The target is a bacterial DUF3850 domain-containing protein: MKKHMLKIYPEFFEAVLSGDKPFEVRDNFRRDFQKGDQVCLIEFDPYLPLVVGPNDGQSGRSIVADISYVTGFEQKEGYVVIGLKNIRAGATT

The starting binder is a nanobody, numbered sequentially along its chain: QVQLVESGGGLVQPGGRLRLSCAASGFSSDPNEMQWYRQSPGTERELVAAIDFDNGKTDYGDSVKGRFTISRDNAKTTVYLEMNSLKPEDTATYYCSAMGDYREYWGRGTQVTVSS

All structures and outcomes here come from comparing computed predictions, and none is measured.

## Mutant 1

Q: What is the predicted consequence of N32->D/R103->E for target engagement?

A: Probably far weaker engagement, with no reliable binding pose. In the parent sequence, N32 hydrogen-bonds to the backbone of target K3, and R103 forms a salt bridge with target D56. Glutamate at 103 might repel that aspartate, though either substitution could contribute.

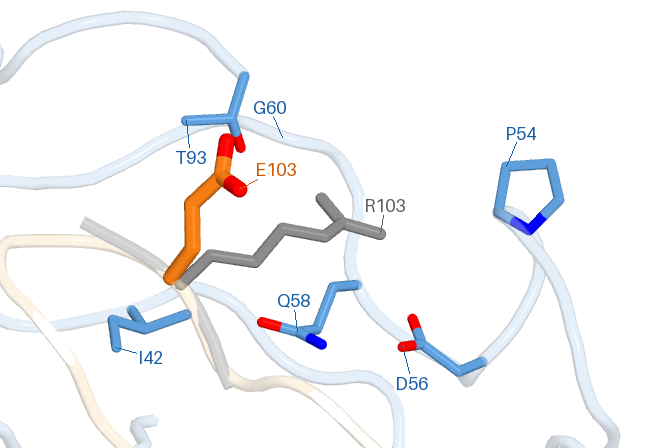
R103->E overlaid on the parent's pose near target D56, Q58 and T93, with the old side chain gray, the new one orange and target residues blue. Here and below, any dashes link polar atoms that lie close in one sampled model; the text counts only contacts that most of the models share.

## Mutant 2

Q: What binding outcome is expected for K57->F/D59->S/G100->T relative to the parent sequence?

A: Likely impaired. Binder F57 lies against target R30 as the lysine did, and T100 only grazes the target. S59 replaces a salt bridge to R30 with a hydrogen bond, while binder N32 and N55 lose their bonds to the target backbone. These losses may outweigh the contacts gained elsewhere.

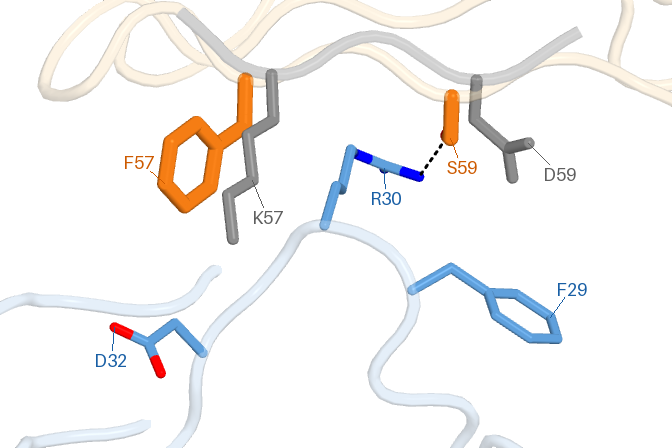
D59->S and K57->F with target F29, R30 and D32.

## Mutant 3

Q: The E104->D mutant and the parent sequence bind about equally: true or false?

A: False; predicted binding is far worse, and no dependable pose emerges. Binder E104, in CDR3, forms a salt bridge with target K7 and a backbone hydrogen bond to target Q58. Aspartate keeps the charge but is one carbon shorter, which suggests that reach matters here.

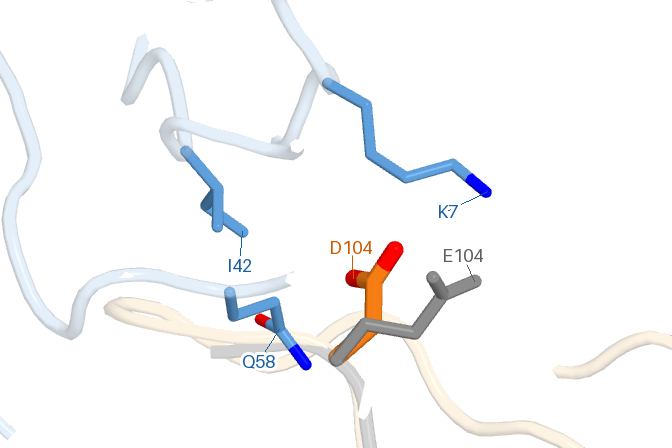
E104->D overlaid on the parent's pose near target K7 and Q58.

## Mutant 4

Q: How is D52->Q/G100->E/R103->W predicted to affect engagement?

A: It probably weakens it greatly, leaving the binder's placement uncertain. The substitutions remove the charges that pair binder D52 with target K2 and binder R103 with target D56, and add an acid near hydrophobic target M5. Their effects cannot be separated.

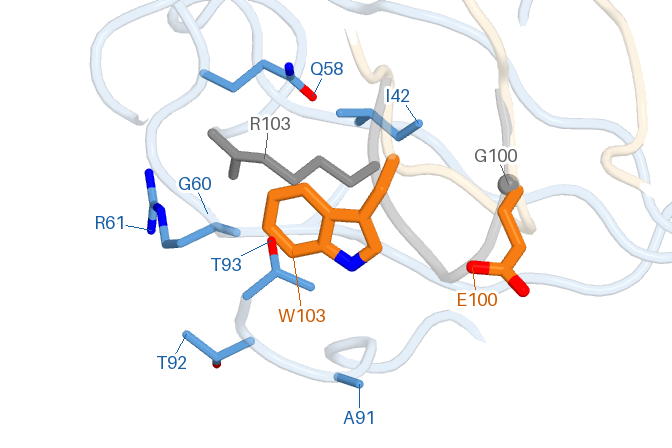
R103->W and G100->E overlaid on the parent's pose near target I42, Q58 and T93.

## Mutant 5

Q: How is E104->L expected to compare with the parent sequence?

A: Binding is likely impaired. Leucine keeps the backbone bond to target Q58 and packs against target K7, F44 and Q58, but cannot form the K7 salt bridge. Extra packing and a new hydrogen bond from binder Y37 to K7 apparently fail to replace it.

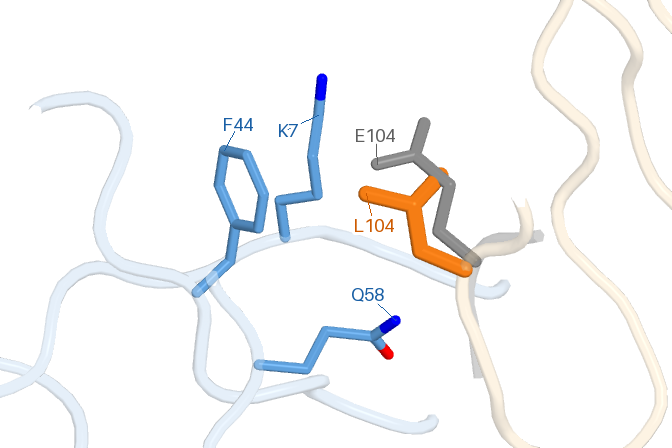
E104->L with target K7, F44 and Q58.

## Mutant 6

Q: N55->F/D101->T/R103->L leaves binding about the same: true or false?

A: False; the mutant is predicted to bind far worse, without a credible pose. Binder D101 has little contact to lose, but the side chains of N55 and R103 no longer offer hydrogen bonds to target R30 and T93. Losing these polar groups is a plausible cause.

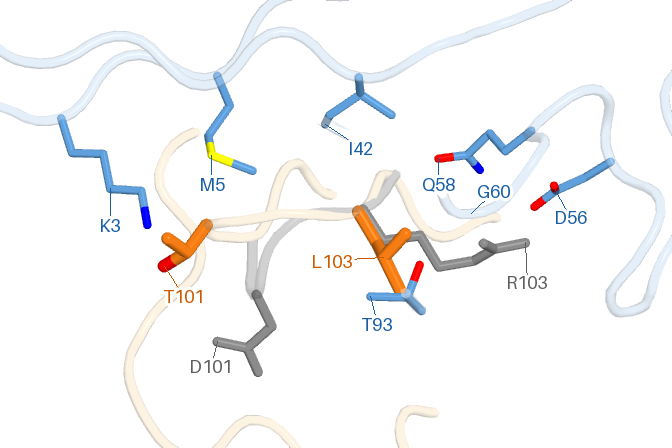
R103->L and D101->T overlaid on the parent's pose near target D56, Q58 and T93.

## Mutant 7

Q: What is A50->G predicted to do to engagement?

A: Probably little, so the parent sequence stays. Either residue at this CDR2 position only brushes target R30. Binder R103 loses its salt bridge to target D56 in this model, hinting that this particular pairing is dispensable.

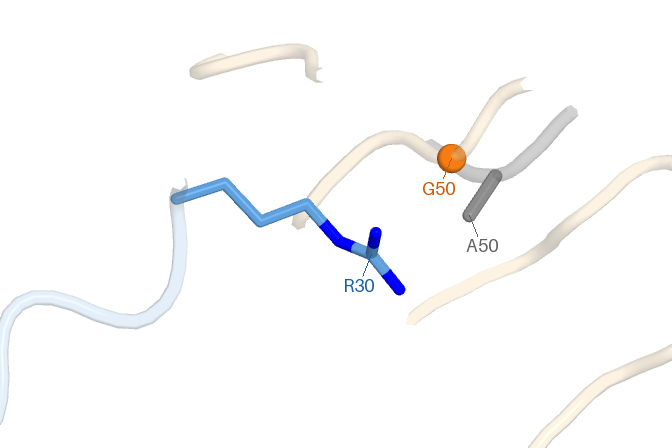
A50->G with target R30.

## Mutant 8

Q: What is the expected binding outcome of N32->D alone?

A: Likely impaired relative to the parent sequence. This CDR1 residue still rests on target M5 but loses its hydrogen bond to the backbone of target K3. Aspartate lacks asparagine's hydrogen-bond donor, and its charge may sit poorly against methionine.

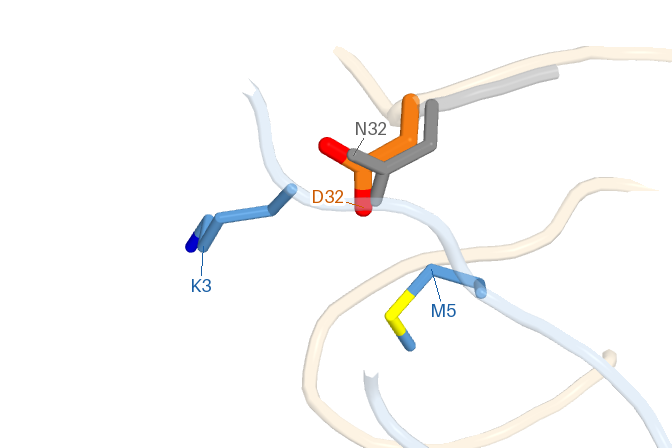
N32->D with target K3 and M5.

## Mutant 9

Q: Y102->F/R103->E binds about as well as the parent sequence: true or false?

A: False; modelled binding is far worse, with no settled pose. Phenylalanine retains the ring that binder Y102 lays against target C40 and A91. The charge reversal at 103 is the more drastic change and the likelier cause, although it is not isolated.

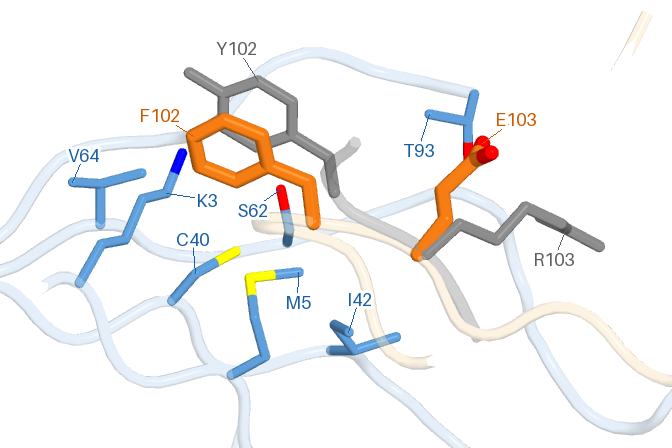
Y102->F and R103->E overlaid on the parent's pose near target C40, I42 and T93.

## Mutant 10

Q: What consequence is predicted for N55->R/Y102->A?

A: Probably no real change in engagement, and neither substitution is kept. Binder R55 trades a bond to the backbone of target R30 for a salt bridge with target D32, while approaching the like charge of target K2. Binder A102 gives up the ring's packing. Gains and losses may cancel.

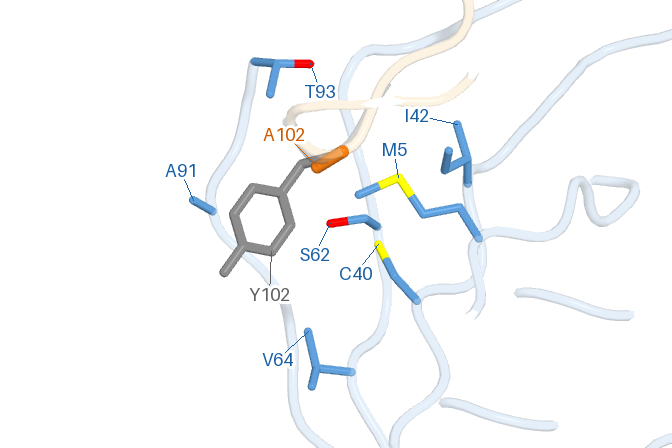
Y102->A with target M5, C40, I42 and A91.

## Mutant 11

Q: How is E33->Y/Y102->F/E104->Q expected to fare against the parent sequence?

A: Binding is likely much impaired, and the pose is unresolved. Binder E33 normally pairs with target R30 and R31, and E104 with target K7. Neutralizing both acids plausibly matters more than removing the hydroxyl at 102.

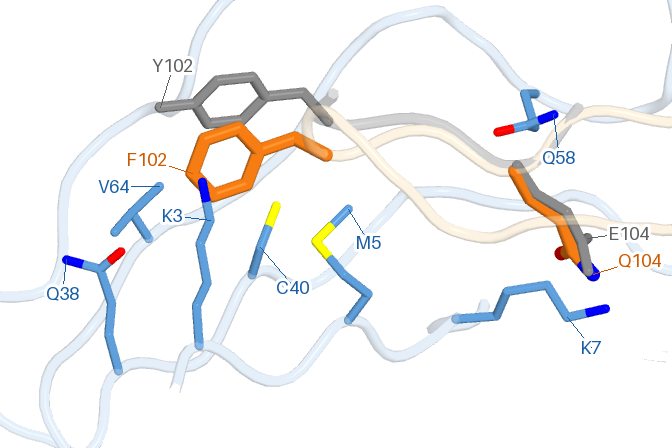
Y102->F and E104->Q overlaid on the parent's pose near target K7, C40 and Q58.

## Mutant 12

Q: R103->L alone leaves binding about unchanged: true or false?

A: False; predicted binding is far worse, with no trustworthy pose. Binder R103 packs against target Q58 and T93 and makes polar contacts with target D56 and T93. Since mutant 7 tolerates losing the salt bridge, arginine's length and packing probably count alongside its charge.

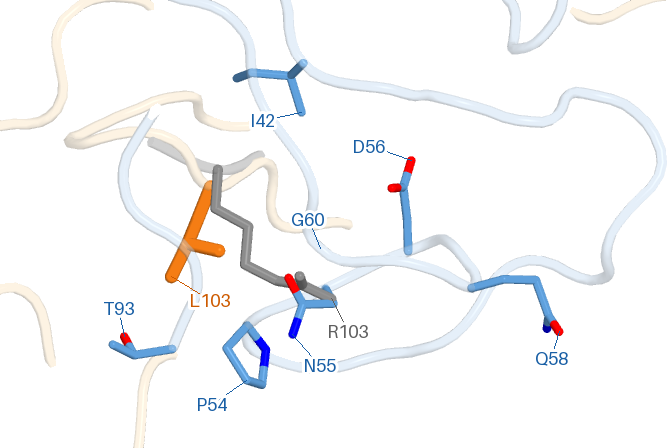
R103->L overlaid on the parent's pose near target D56, Q58 and T93.

## Mutant 13

Q: What is the predicted effect of N32->I on engagement?

A: Probably stronger engagement, and this mutant becomes the parent sequence. Isoleucine gives up the backbone hydrogen bond but packs along target strand residues K3, H4 and M5, while binder M99 gains contact with target I42. Aspartate loses the same bond without broader packing, so hydrophobic contact seems to make the difference.

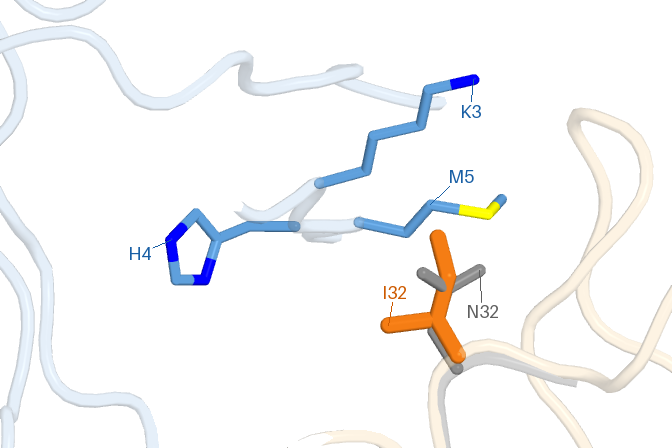
N32->I with target K3, H4 and M5.

## Mutant 14

Q: What outcome is expected for E104->Y relative to the parent sequence?

A: Binding is likely much impaired. Tyrosine keeps contact with target K7 and the backbone bond to target Q58, but the salt bridge disappears, as with leucine. Binder I32 and M99 also lose some packing, perhaps because the bulky ring shifts the fit.

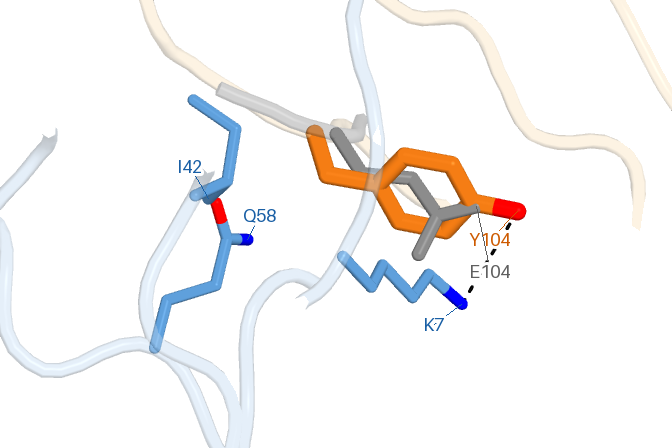
E104->Y with target K7, I42 and Q58.

## Mutant 15

Q: I32->D/Y102->D and the parent sequence bind about equally: true or false?

A: False; computed binding is far worse. Binder D32 retains only target M5 of its three packing partners. D102 gains a salt bridge with target K3 but leaves target C40 and A91, and binder R103 loses contacts. The new charge pairing apparently cannot repay the lost packing.

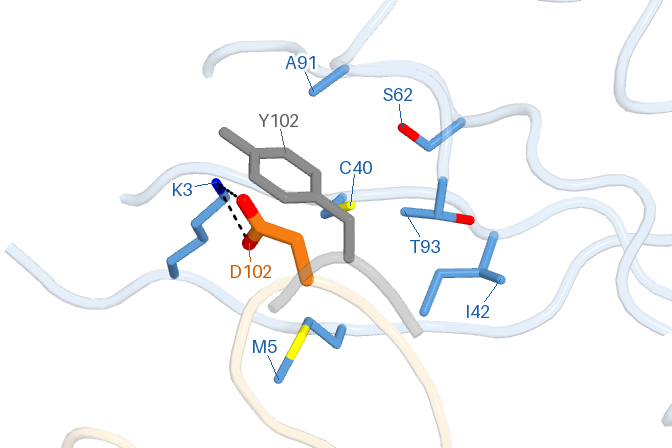
Y102->D with target K3, C40 and A91.

## Mutant 16

Q: How is engagement predicted to respond to I32->V/D54->E/R103->E?

A: It probably becomes far weaker, and no convincing pose is found. Valine shortens the binder side chain on target M5, and E54 lengthens the one beside target K2. Replacing R103 is the main suspect, given mutant 12, but the others may contribute.

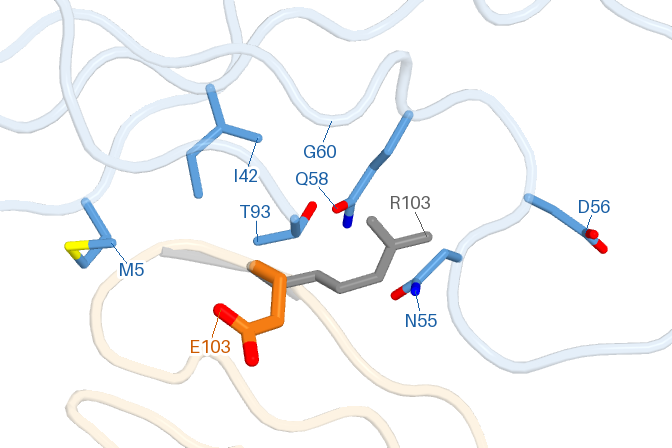
R103->E with target D56, Q58 and T93.

## Mutant 17

Q: What is the expected outcome of D52->Y/G100->F against the parent sequence?

A: Likely improved binding, and both substitutions enter the parent sequence. Binder Y52 exchanges a salt bridge with target K2 for a hydrogen bond to target H4 and packing against target R30 and R31. Binder D54 takes over the K2 pairing. F100 only skims target M5, so tyrosine looks the likelier contributor, though it is not tested alone.

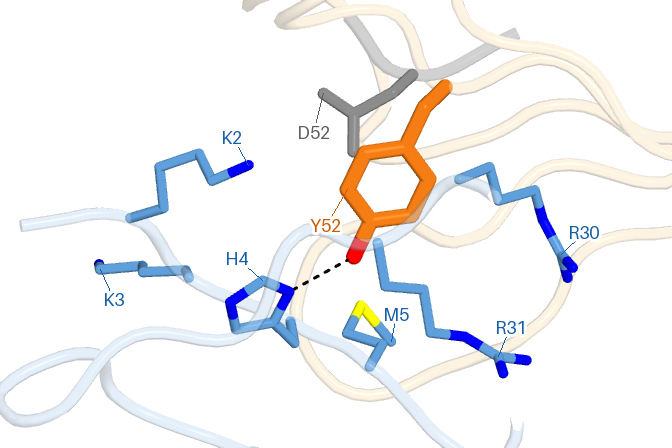
D52->Y with target K2, H4, R30 and R31.

## Mutant 18

Q: I32->V/E33->D/D54->N leaves binding roughly as it is: true or false?

A: False; predicted binding is far worse, with the pose in doubt. Binder V32 offers less surface to target M5, D33 has less reach toward target R30, and N54 has no charge to pair with target K2. Individually modest changes may add up.

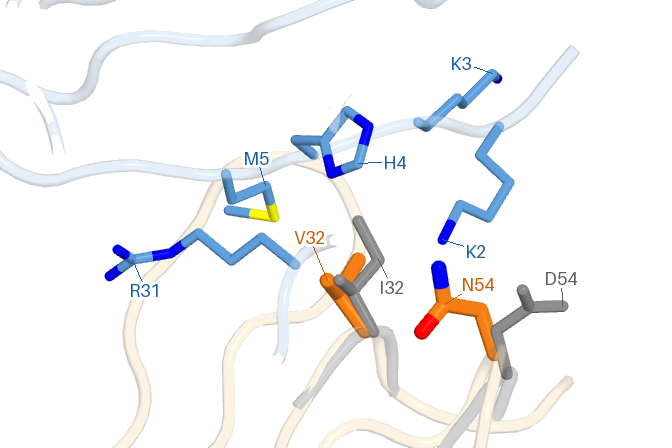
I32->V and D54->N overlaid on the parent's pose near target K2, K3 and M5.

## Mutant 19

Q: What is the predicted consequence of D30->P/K57->N/T58->A?

A: Probably stronger engagement, and all three are kept. Binder N57 hydrogen-bonds to the backbone of target R30, a role binder N55 gives up, and no longer places a positive charge beside that arginine. Binder D59 loses its R30 salt bridge but packs there. P30 and A58 make little or no contact, so any contribution from them is unexplained.

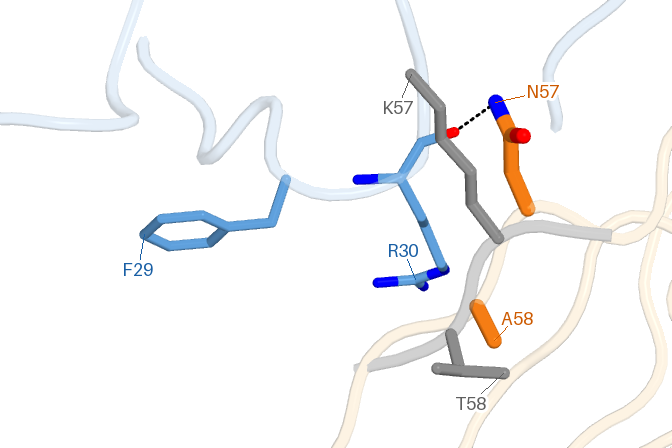
K57->N and T58->A with target F29 and R30.

## What the target favors

The best design is mutant 19, carrying D30->P/N32->I/D52->Y/K57->N/T58->A/G100->F and predicted to bind far better than the start, with a confidently modelled interface.

Its sequence is: QVQLVESGGGLVQPGGRLRLSCAASGFSSPPIEMQWYRQSPGTERELVAAIYFDNGNADYGDSVKGRFTISRDNAKTTVYLEMNSLKPEDTATYYCSAMFDYREYWGRGTQVTVSS

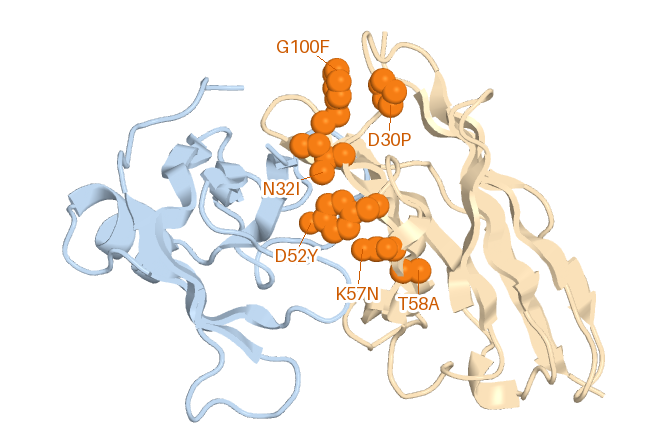
The final complex, with the target pale blue, the binder pale orange and side chains that differ from the start as orange spheres.

The predictions favor keeping binder R103 against target Q58 and T93, and E104 paired with target K7. Every mutant that replaces either fares worse, suggesting a need for a long basic side chain at 103 and a full-length acid at 104.

They also favor hydrophobic cover for the target's strands, with binder I32 on target K3 and M5, and binder M99 on target M5 and I42. Binder Y102 adds packing around target C40, although alanine is tolerated there alongside N55->R.

Around target R30, the favored combination is an acid at binder 33, an aromatic hydrogen-bonding tyrosine at 52 and a neutral amide at 57. This evidence comes from combined substitutions and is less certain.

The predictions argue against aspartate at binder 32, against shortening or neutralizing E104, and against replacing R103 with a hydrophobic or acidic residue.